# Designing a minibinder for a Prosthecobacter DUF7832 protein

The target is a DUF7832 domain-containing protein from Prosthecobacter.

Target sequence: MNQPKVYDKAKWHFETVDQHGLPEEHASHHIVFFFRWCIENDFVSEWLRTEWPEDYAAVRDGQLSALDYFEKLDLCLIDDMLTDEGNAFASAYFEYETGRYIDDLLATLKGDLPSEYHIPFNEDTYGRLRQVMDSRYAAWKTGNVASVSKKRKWWQFWK

Starting minibinder sequence: RRFRWRLDDERDARWQAQKDEFFALYDALRAQGMSKDEIFDYLFENGPDFLDSVITEAWRQLR

Backbone model:
Amino acid sequence: MNQPKVYDKAKWHFETVDQHGLPEEHASHHIVFFFRWCIENDFVSEWLRTEWPEDYAAVRDGQLSALDYFEKLDLCLIDDMLTDEGNAFASAYFEYETGRYIDDLLATLKGDLPSEYHIPFNEDTYGRLRQVMDSRYAAWKTGNVASVSKKRKWWQFWK
Amino acid sequence: RRFRWRLDDERDARWQAQKDEFFALYDALRAQGMSKDEIFDYLFENGPDFLDSVITEAWRQLR
Repeated sequence: MNQPKVYDKAKWHFETVDQHGLPEEHASHHIVFFFRWCIENDFVSEWLRTEWPEDYAAVRDGQLSALDYFEKLDLCLIDDMLTDEGNAFASAYFEYETGRYIDDLLATLKGDLPSEYHIPFNEDTYGRLRQVMDSRYAAWKTGNVASVSKKRKWWQFWK
Repeated sequence: RRFRWRLDDERDARWQAQKDEFFALYDALRAQGMSKDEIFDYLFENGPDFLDSVITEAWRQLR
């Protein structure tokens, strides 16, 4: 069996978030911004929808927040959580080496804050980022092939 | 229903071991007088094949 692809985990960020003196849940916010967008675009996998249908129904009808839903999924964003279309987009956009998601997050929401972990997590910040993600998704859908640059140094855009 | 199978301690340990190795190399190169940017360029081009998520978090931690 192939091992699942892990796009991100909150625990990867716990030490960094702790060094900033921030609550541990701030490690999840940048992931949940994208995962919420996936939920709203119907990209949650059939596996999640059928194995835990009550939780899926609750997040769809607003009874459960996307952050609380993510916590029930062990704070991991993994390829078996998304549809084929969701994974194709996440691989092109969210994945660190190939995608612009973190660039967009920082450009849209960071301002003068010390890091992405300091970005407020609320309806206003999500709404602003959602417009950017919608635009990226629309552009991606009209493109022929995602252009992949060999060995780009993605971190240089996060200075 | 828990996602315990998704909690892969061996993969997490390997991730942490790579990050520890990255910082050990970083600290040694820093002691030789290299800047943060020089070290990241050097390790990306010439160092071990670190996971992208390790390089990313090391950068974030040092930002």

All structures and binding changes described here are computed predictions, and none has been confirmed by measurement.

## The faces of binder helices 2 and 3

If F44N/E57T is engineered into this binder, the target is predicted to find it a far looser partner. In the starting design, binder Phe44 rests against target Lys151, Lys153, Trp154 and Trp155. Binder Glu57 touches target Trp12 and hydrogen-bonds to His13, Thr16 and Tyr117. Both replacements are shorter and may fall short of these partners, but the variant yields no reliable bound structure to check.

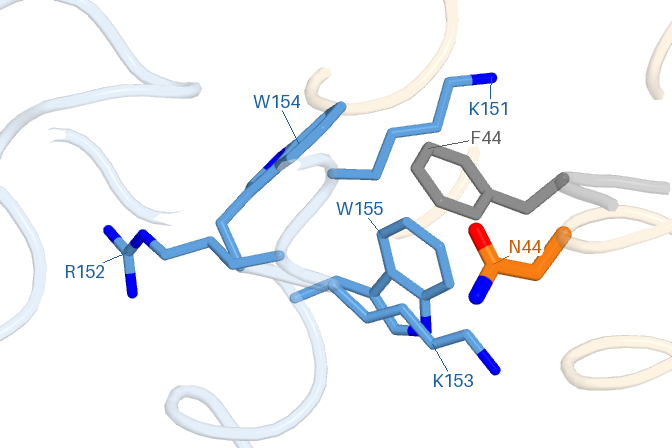
F44N overlaid on the earlier pose near target Lys153, Trp154 and Trp155, with the old side chain gray, the new one orange and target residues blue. Here and below, any dashes link polar atoms that lie close in one sampled model; some don't hold up in repeat predictions, and the text doesn't count them.

Looking at F40A/D41L/E57I, the predicted binding verdict is strongly unfavorable. Alanine removes the binder ring that lies against target Trp155. Leucine cannot reproduce binder Asp41's salt bridge to target Lys153 or its hydrogen bond to Gln156, and isoleucine has none of binder Glu57's polar atoms. Any of these losses could explain why the complex no longer models convincingly.

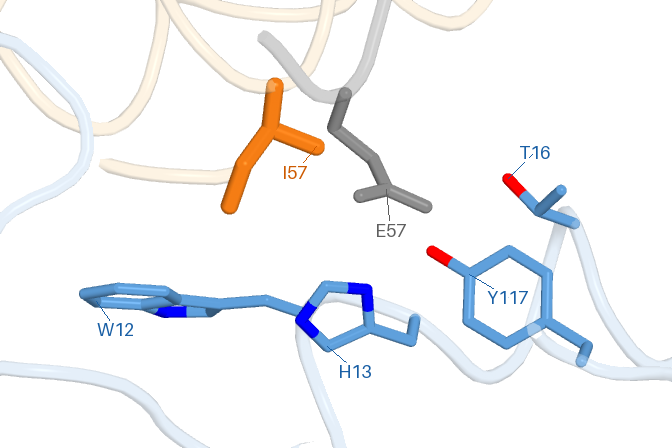
E57I beside target Trp12, His13, Thr16 and Tyr117.

Following R1K/R6Y/F44E, predicted binding to the target is sharply reduced. Binder Arg1 has no lasting contact to lose, but Arg6 in helix 1 lies against target Ile78 and Met81 and pairs with Asp80. Tyrosine gives up that charge, while glutamate at binder position 44 puts an acid beside the target's tryptophans. With no dependable pose, the effects cannot be separated.

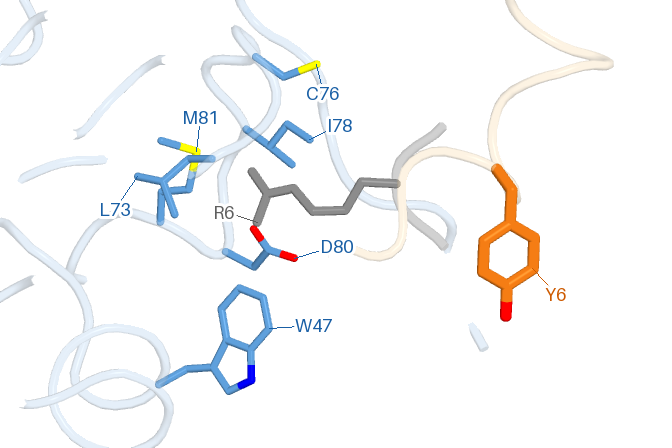
R6Y overlaid on the earlier pose near target Ile78, Asp80 and Met81.

## Side chains along helices 1 and 2

Against the target, the F3N form is predicted to perform on a par with the working design, which is still the starting sequence. Binder Phe3 in helix 1 nestles against target Trp47, Trp52 and Leu73, whereas asparagine makes no consistent contact. This hydrophobic patch apparently contributes little, and the mutation is not kept.

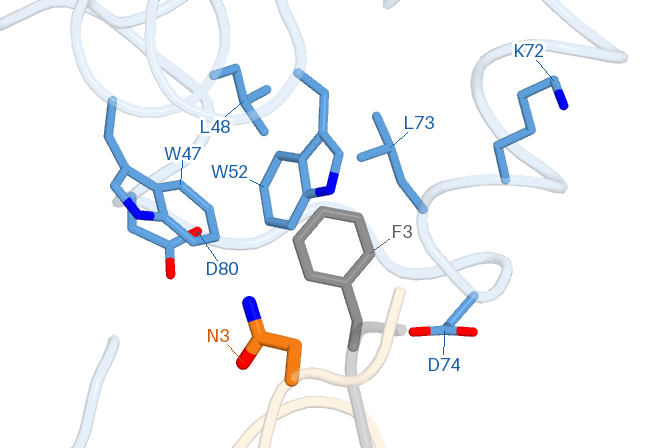
F3N near target Trp47, Trp52 and Leu73.

Let's talk about E45S. It is predicted to leave binding essentially unchanged. Binder Glu45 in helix 2 forms a salt bridge with target Lys153 that serine cannot make. The bridge may be expendable because binder Asp41 also pairs with that lysine. The working design keeps its glutamate.

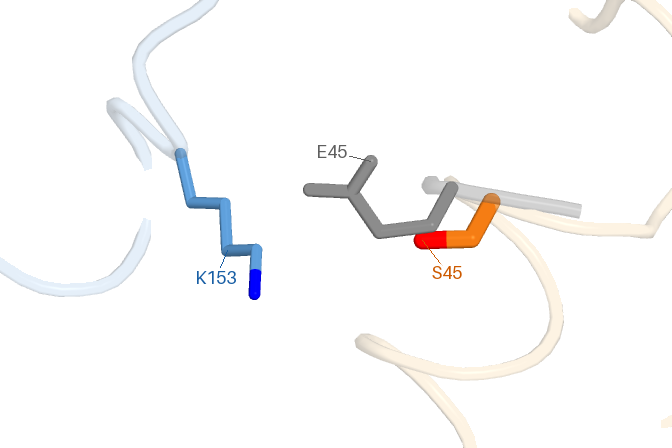
E45S beside target Lys153.

If F40Q/E45R is engineered into this binder, the target is expected to find it a looser partner. Binder Gln40 still touches target Trp155, but Arg45 has no partner. Binder Asp41 also loses its links to target Lys153 and Gln156, and binder Phe44 slips off target Trp154. New contacts along helix 3 do not compensate. Since serine is tolerated at position 45, the likelier causes are a positive charge near the target's lysine, the missing aromatic ring, or both.

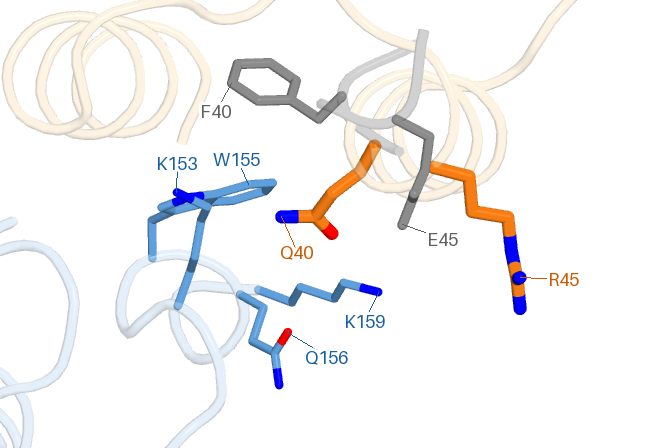
F40Q and E45R near target Lys153, Trp155, Gln156 and Lys159.

## Along helix 3 and its neighbors

Looking at Q61M, the predicted binding verdict is favorable. Near the end of helix 3, binder Gln61 touches only target Glu15, while methionine reaches Thr16 as well. Its flexible, nonpolar side chain probably covers the carbon atoms of these polar residues more effectively. This variant becomes the working design.

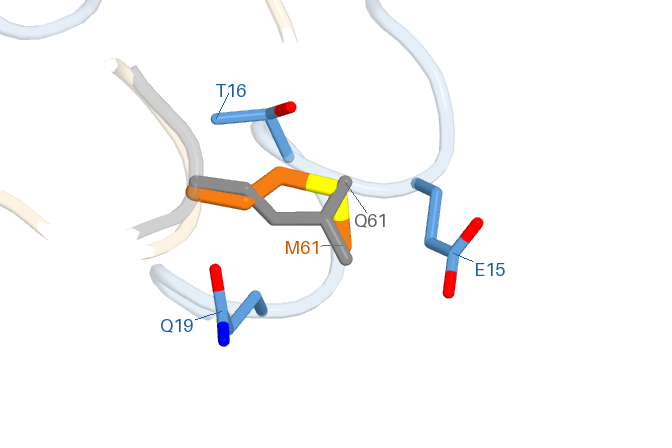
Q61M beside target Glu15, Thr16 and Gln19.

Following F44K/D52A, predicted binding to the target is enhanced. Binder Asp52 sits close to target Glu97, a pairing of like charges. Alanine removes that repulsion, stays against target Glu97 and Trp154, and adds Tyr96. Binder Lys44 loses touch with target Lys153 but keeps Trp154 and Trp155, since lysine's long carbon chain can lie along an aromatic ring.

Elsewhere, binder Trp59 gains target Trp158, while binder Glu45's salt bridge and Thr56's hydrogen bond to target Trp154 disappear. Charge relief is a plausible reason for the gain, though neither mutation is tested alone. Both are carried forward.

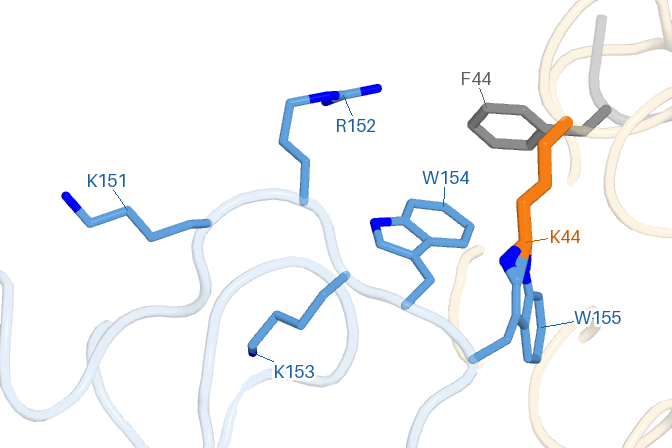
F44K beside target Lys153, Trp154 and Trp155.

Against the target, the S53K form is predicted to perform far worse than the working design. Binder Ser53 tucks against target Trp12 and Tyr96, and the lysine variant has no trustworthy bound arrangement. The space between those rings probably cannot accept a long, charged side chain.

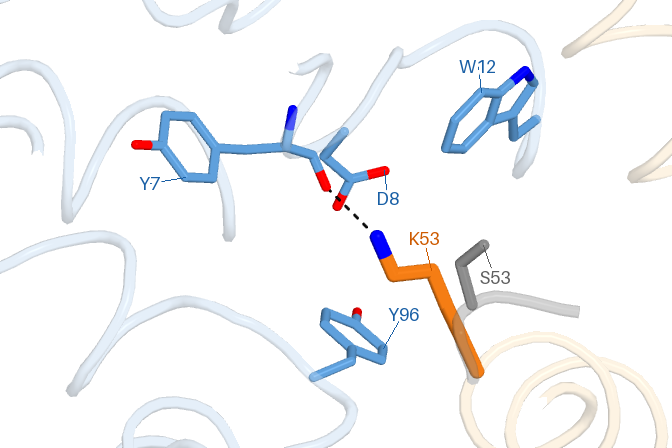
S53K among target Tyr7, Asp8, Trp12 and Tyr96.

Let's talk about K44R/S53V/E57T. It badly hurts predicted binding, leaving no credible pose. Arginine keeps the binder's charge beside target Trp154 and Trp155, but branched valine may crowd target Trp12 and Tyr96. Threonine is probably too short to inherit binder Glu57's hydrogen bonds to target His13, Thr16 and Tyr117. Each variant replacing that glutamate has fared very poorly, although always with other mutations present.

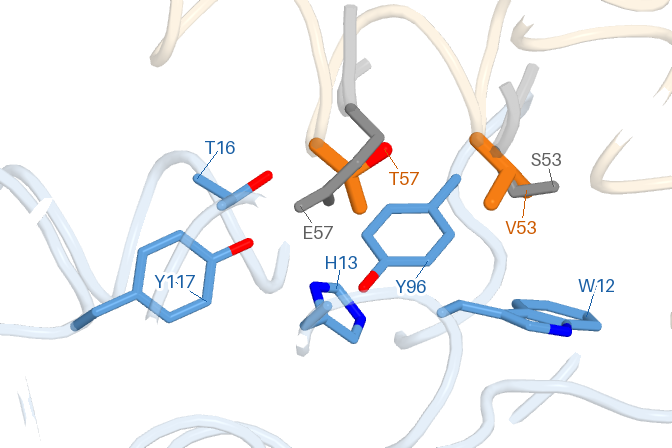
E57T and S53V near target Trp12, His13, Thr16, Tyr96 and Tyr117.

If R11H/A52I/M61L is engineered into this binder, the target is predicted to find it a much looser partner. Binder position 11 trades a hydrogen bond to the backbone of target Pro4 for one to Lys9, and binder Leu61 preserves methionine's contacts. Binder Ile52 keeps target Tyr96 and Glu97 but loses Trp154. The whole binder shifts, gaining contacts with target Lys159 while its Phe40 and Trp59 leave target Trp155. Extra bulk at position 52 could be responsible, but it is not isolated.

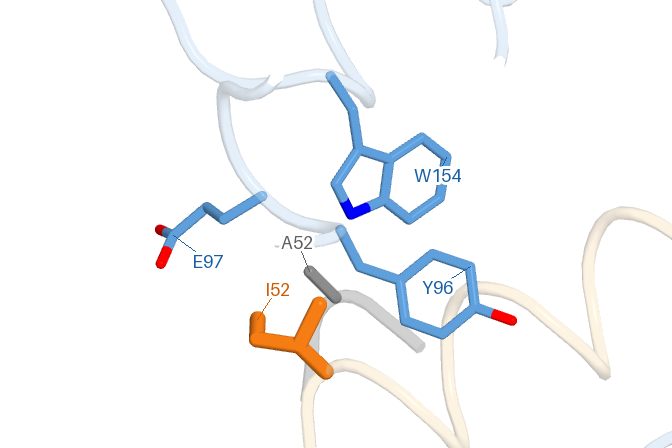
A52I beside target Tyr96, Glu97 and Trp154.

## Helix 1 and the target's charged residues

Looking at W5A/R11E/L43I, the predicted binding verdict is favorable. Binder Glu11 replaces arginine's hydrogen bond to target Pro4 with a salt bridge to target Lys9, so the charge reversal appears to suit this positive patch. Binder position 43 stays off the interface.

In the working design's model, binder Trp5 lies against a broad target surface that includes Trp47, Leu73, Ile78 and Met81. Alanine abandons it, although binder Arg4 now reaches target Ile78. The tryptophan is evidently dispensable in this combination, but no single mutation can claim the improvement. All three join the working design.

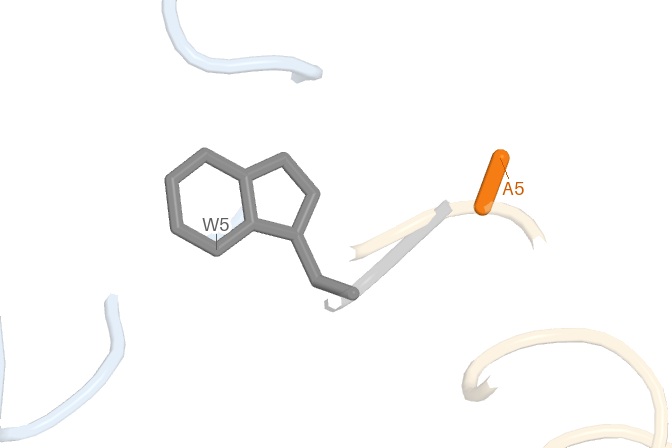
W5A with the old binder overlaid on the new pose, where no target residue is close enough to be drawn.

Following K19F/D37Q/L51E, predicted binding to the target is reduced. Binder Lys19 in helix 1 forms a salt bridge with target Glu15, which phenylalanine only grazes. Binder position 37 remains at the fringe of target Trp155 and Lys159, and loop position 51 makes no regular contact. The lost bridge may contribute, as may binder Phe40's departure from target Trp155.

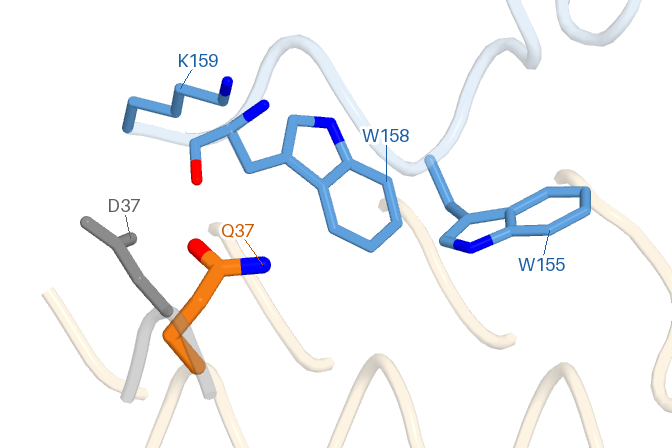
D37Q near target Trp155, Trp158 and Lys159.

## Around the target's C-terminal tryptophans

Against the target, the K36A/D37Q/A58V form is predicted to perform far worse than the working design. Binder positions 36 and 58 have no stable target contact before or after, and position 37 merely brushes target Trp158 instead of Trp155 and Lys159. Yet the binder moves: its Phe40 and Asp41 release target Trp155, and its Ile55 leaves target Trp154. The mutated residues' own contacts do not explain this.

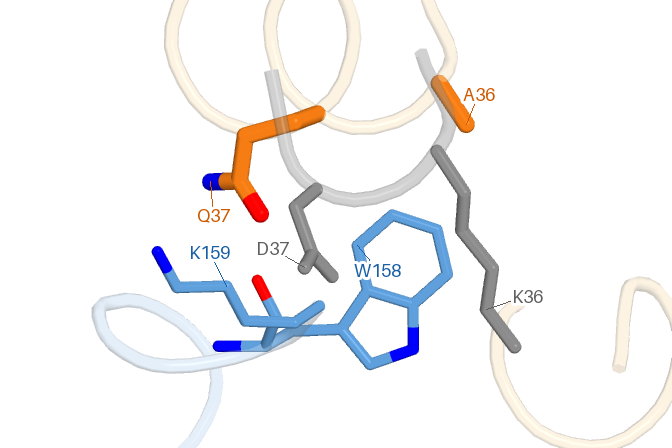
D37Q and K36A near target Trp158 and Lys159.

Let's talk about K19F on its own. It hurts predicted binding severely. The binder's salt bridge to target Glu15 is lost and the pose shifts, again breaking the contacts of binder Phe40, Asp41 and Ile55 with the target's tryptophans. Binder Met61 picks up target Gln19, which is not enough. The bridge may help position the binder, though the contacts leave unclear why this mutation costs more alone than with D37Q/L51E.

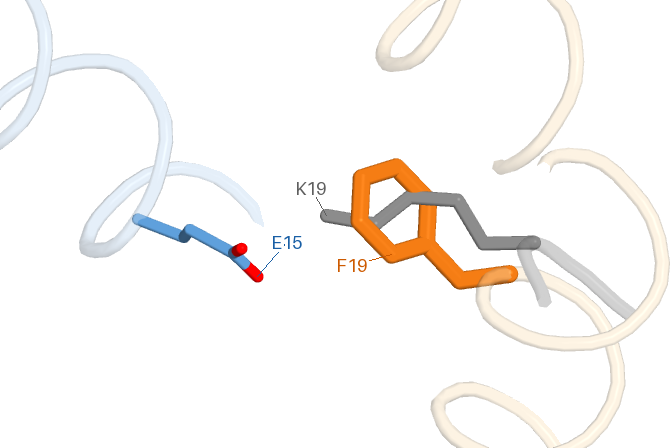
K19F beside target Glu15.

If T56P is engineered into this binder, the target is expected to find it a far looser partner. Binder Thr56 sits within helix 3, against target Tyr96 and Trp158. Proline lacks the backbone amide hydrogen that a helix needs, so it probably distorts this binding face. No convincing complex emerges.

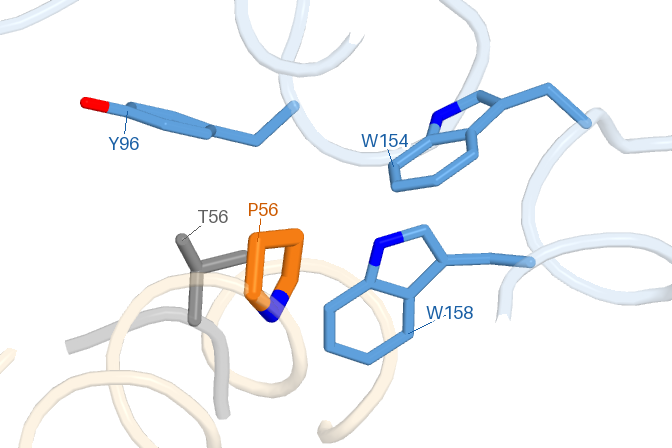
T56P among target Tyr96, Trp154 and Trp158.

## What the target wants from a binder

The best design overall combines W5A/R11E/L43I/F44K/D52A/Q61M. It is predicted to bind far better than the starting design, and its interface is modelled with confidence.

Final sequence: RRFRARLDDEEDARWQAQKDEFFALYDALRAQGMSKDEIFDYIKENGPDFLASVITEAWRMLR

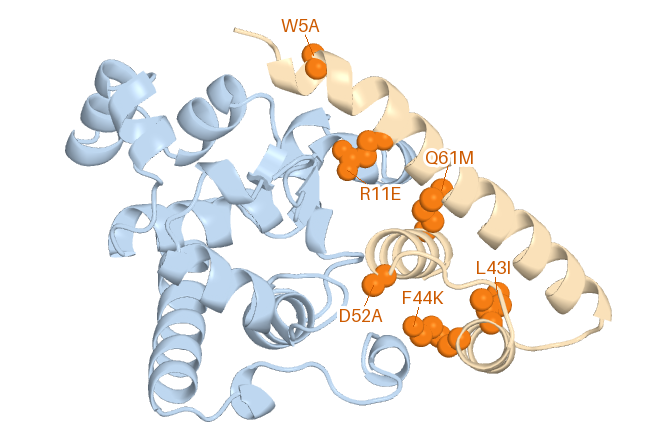
The final complex, with the target pale blue, the binder pale orange and side chains that differ from the start shown as orange spheres.

The predictions favor an unbroken helix 3 with small side chains at binder positions 52 and 53, facing target Trp12, Tyr96 and Glu97. Binder Glu57 supplies hydrogen bonds to target His13, Thr16 and Tyr117, and methionine at binder position 61 covers target Glu15 and Thr16. Binder Arg60, never varied, links to target Tyr96, Glu116 and Tyr117.

They also favor nonpolar surface against target Trp154, Trp155 and Trp158, provided by binder Phe40, Ile55, Thr56, Trp59 and the carbon chain of Lys44. Complementary charges complete the interface: binder Glu11 and Asp12 face target Lys9, binder Asp41 faces target Lys153, and binder Lys19 faces target Glu15. Binder Phe3 and Glu45 appear replaceable.

The predictions argue most directly against lysine at binder position 53, proline at 56 and phenylalanine at 19. More tentatively, because these mutations come in groups, they discourage an acid or a bulky side chain at position 52, replacing binder Glu57, and changes that pull the binder away from target Trp155.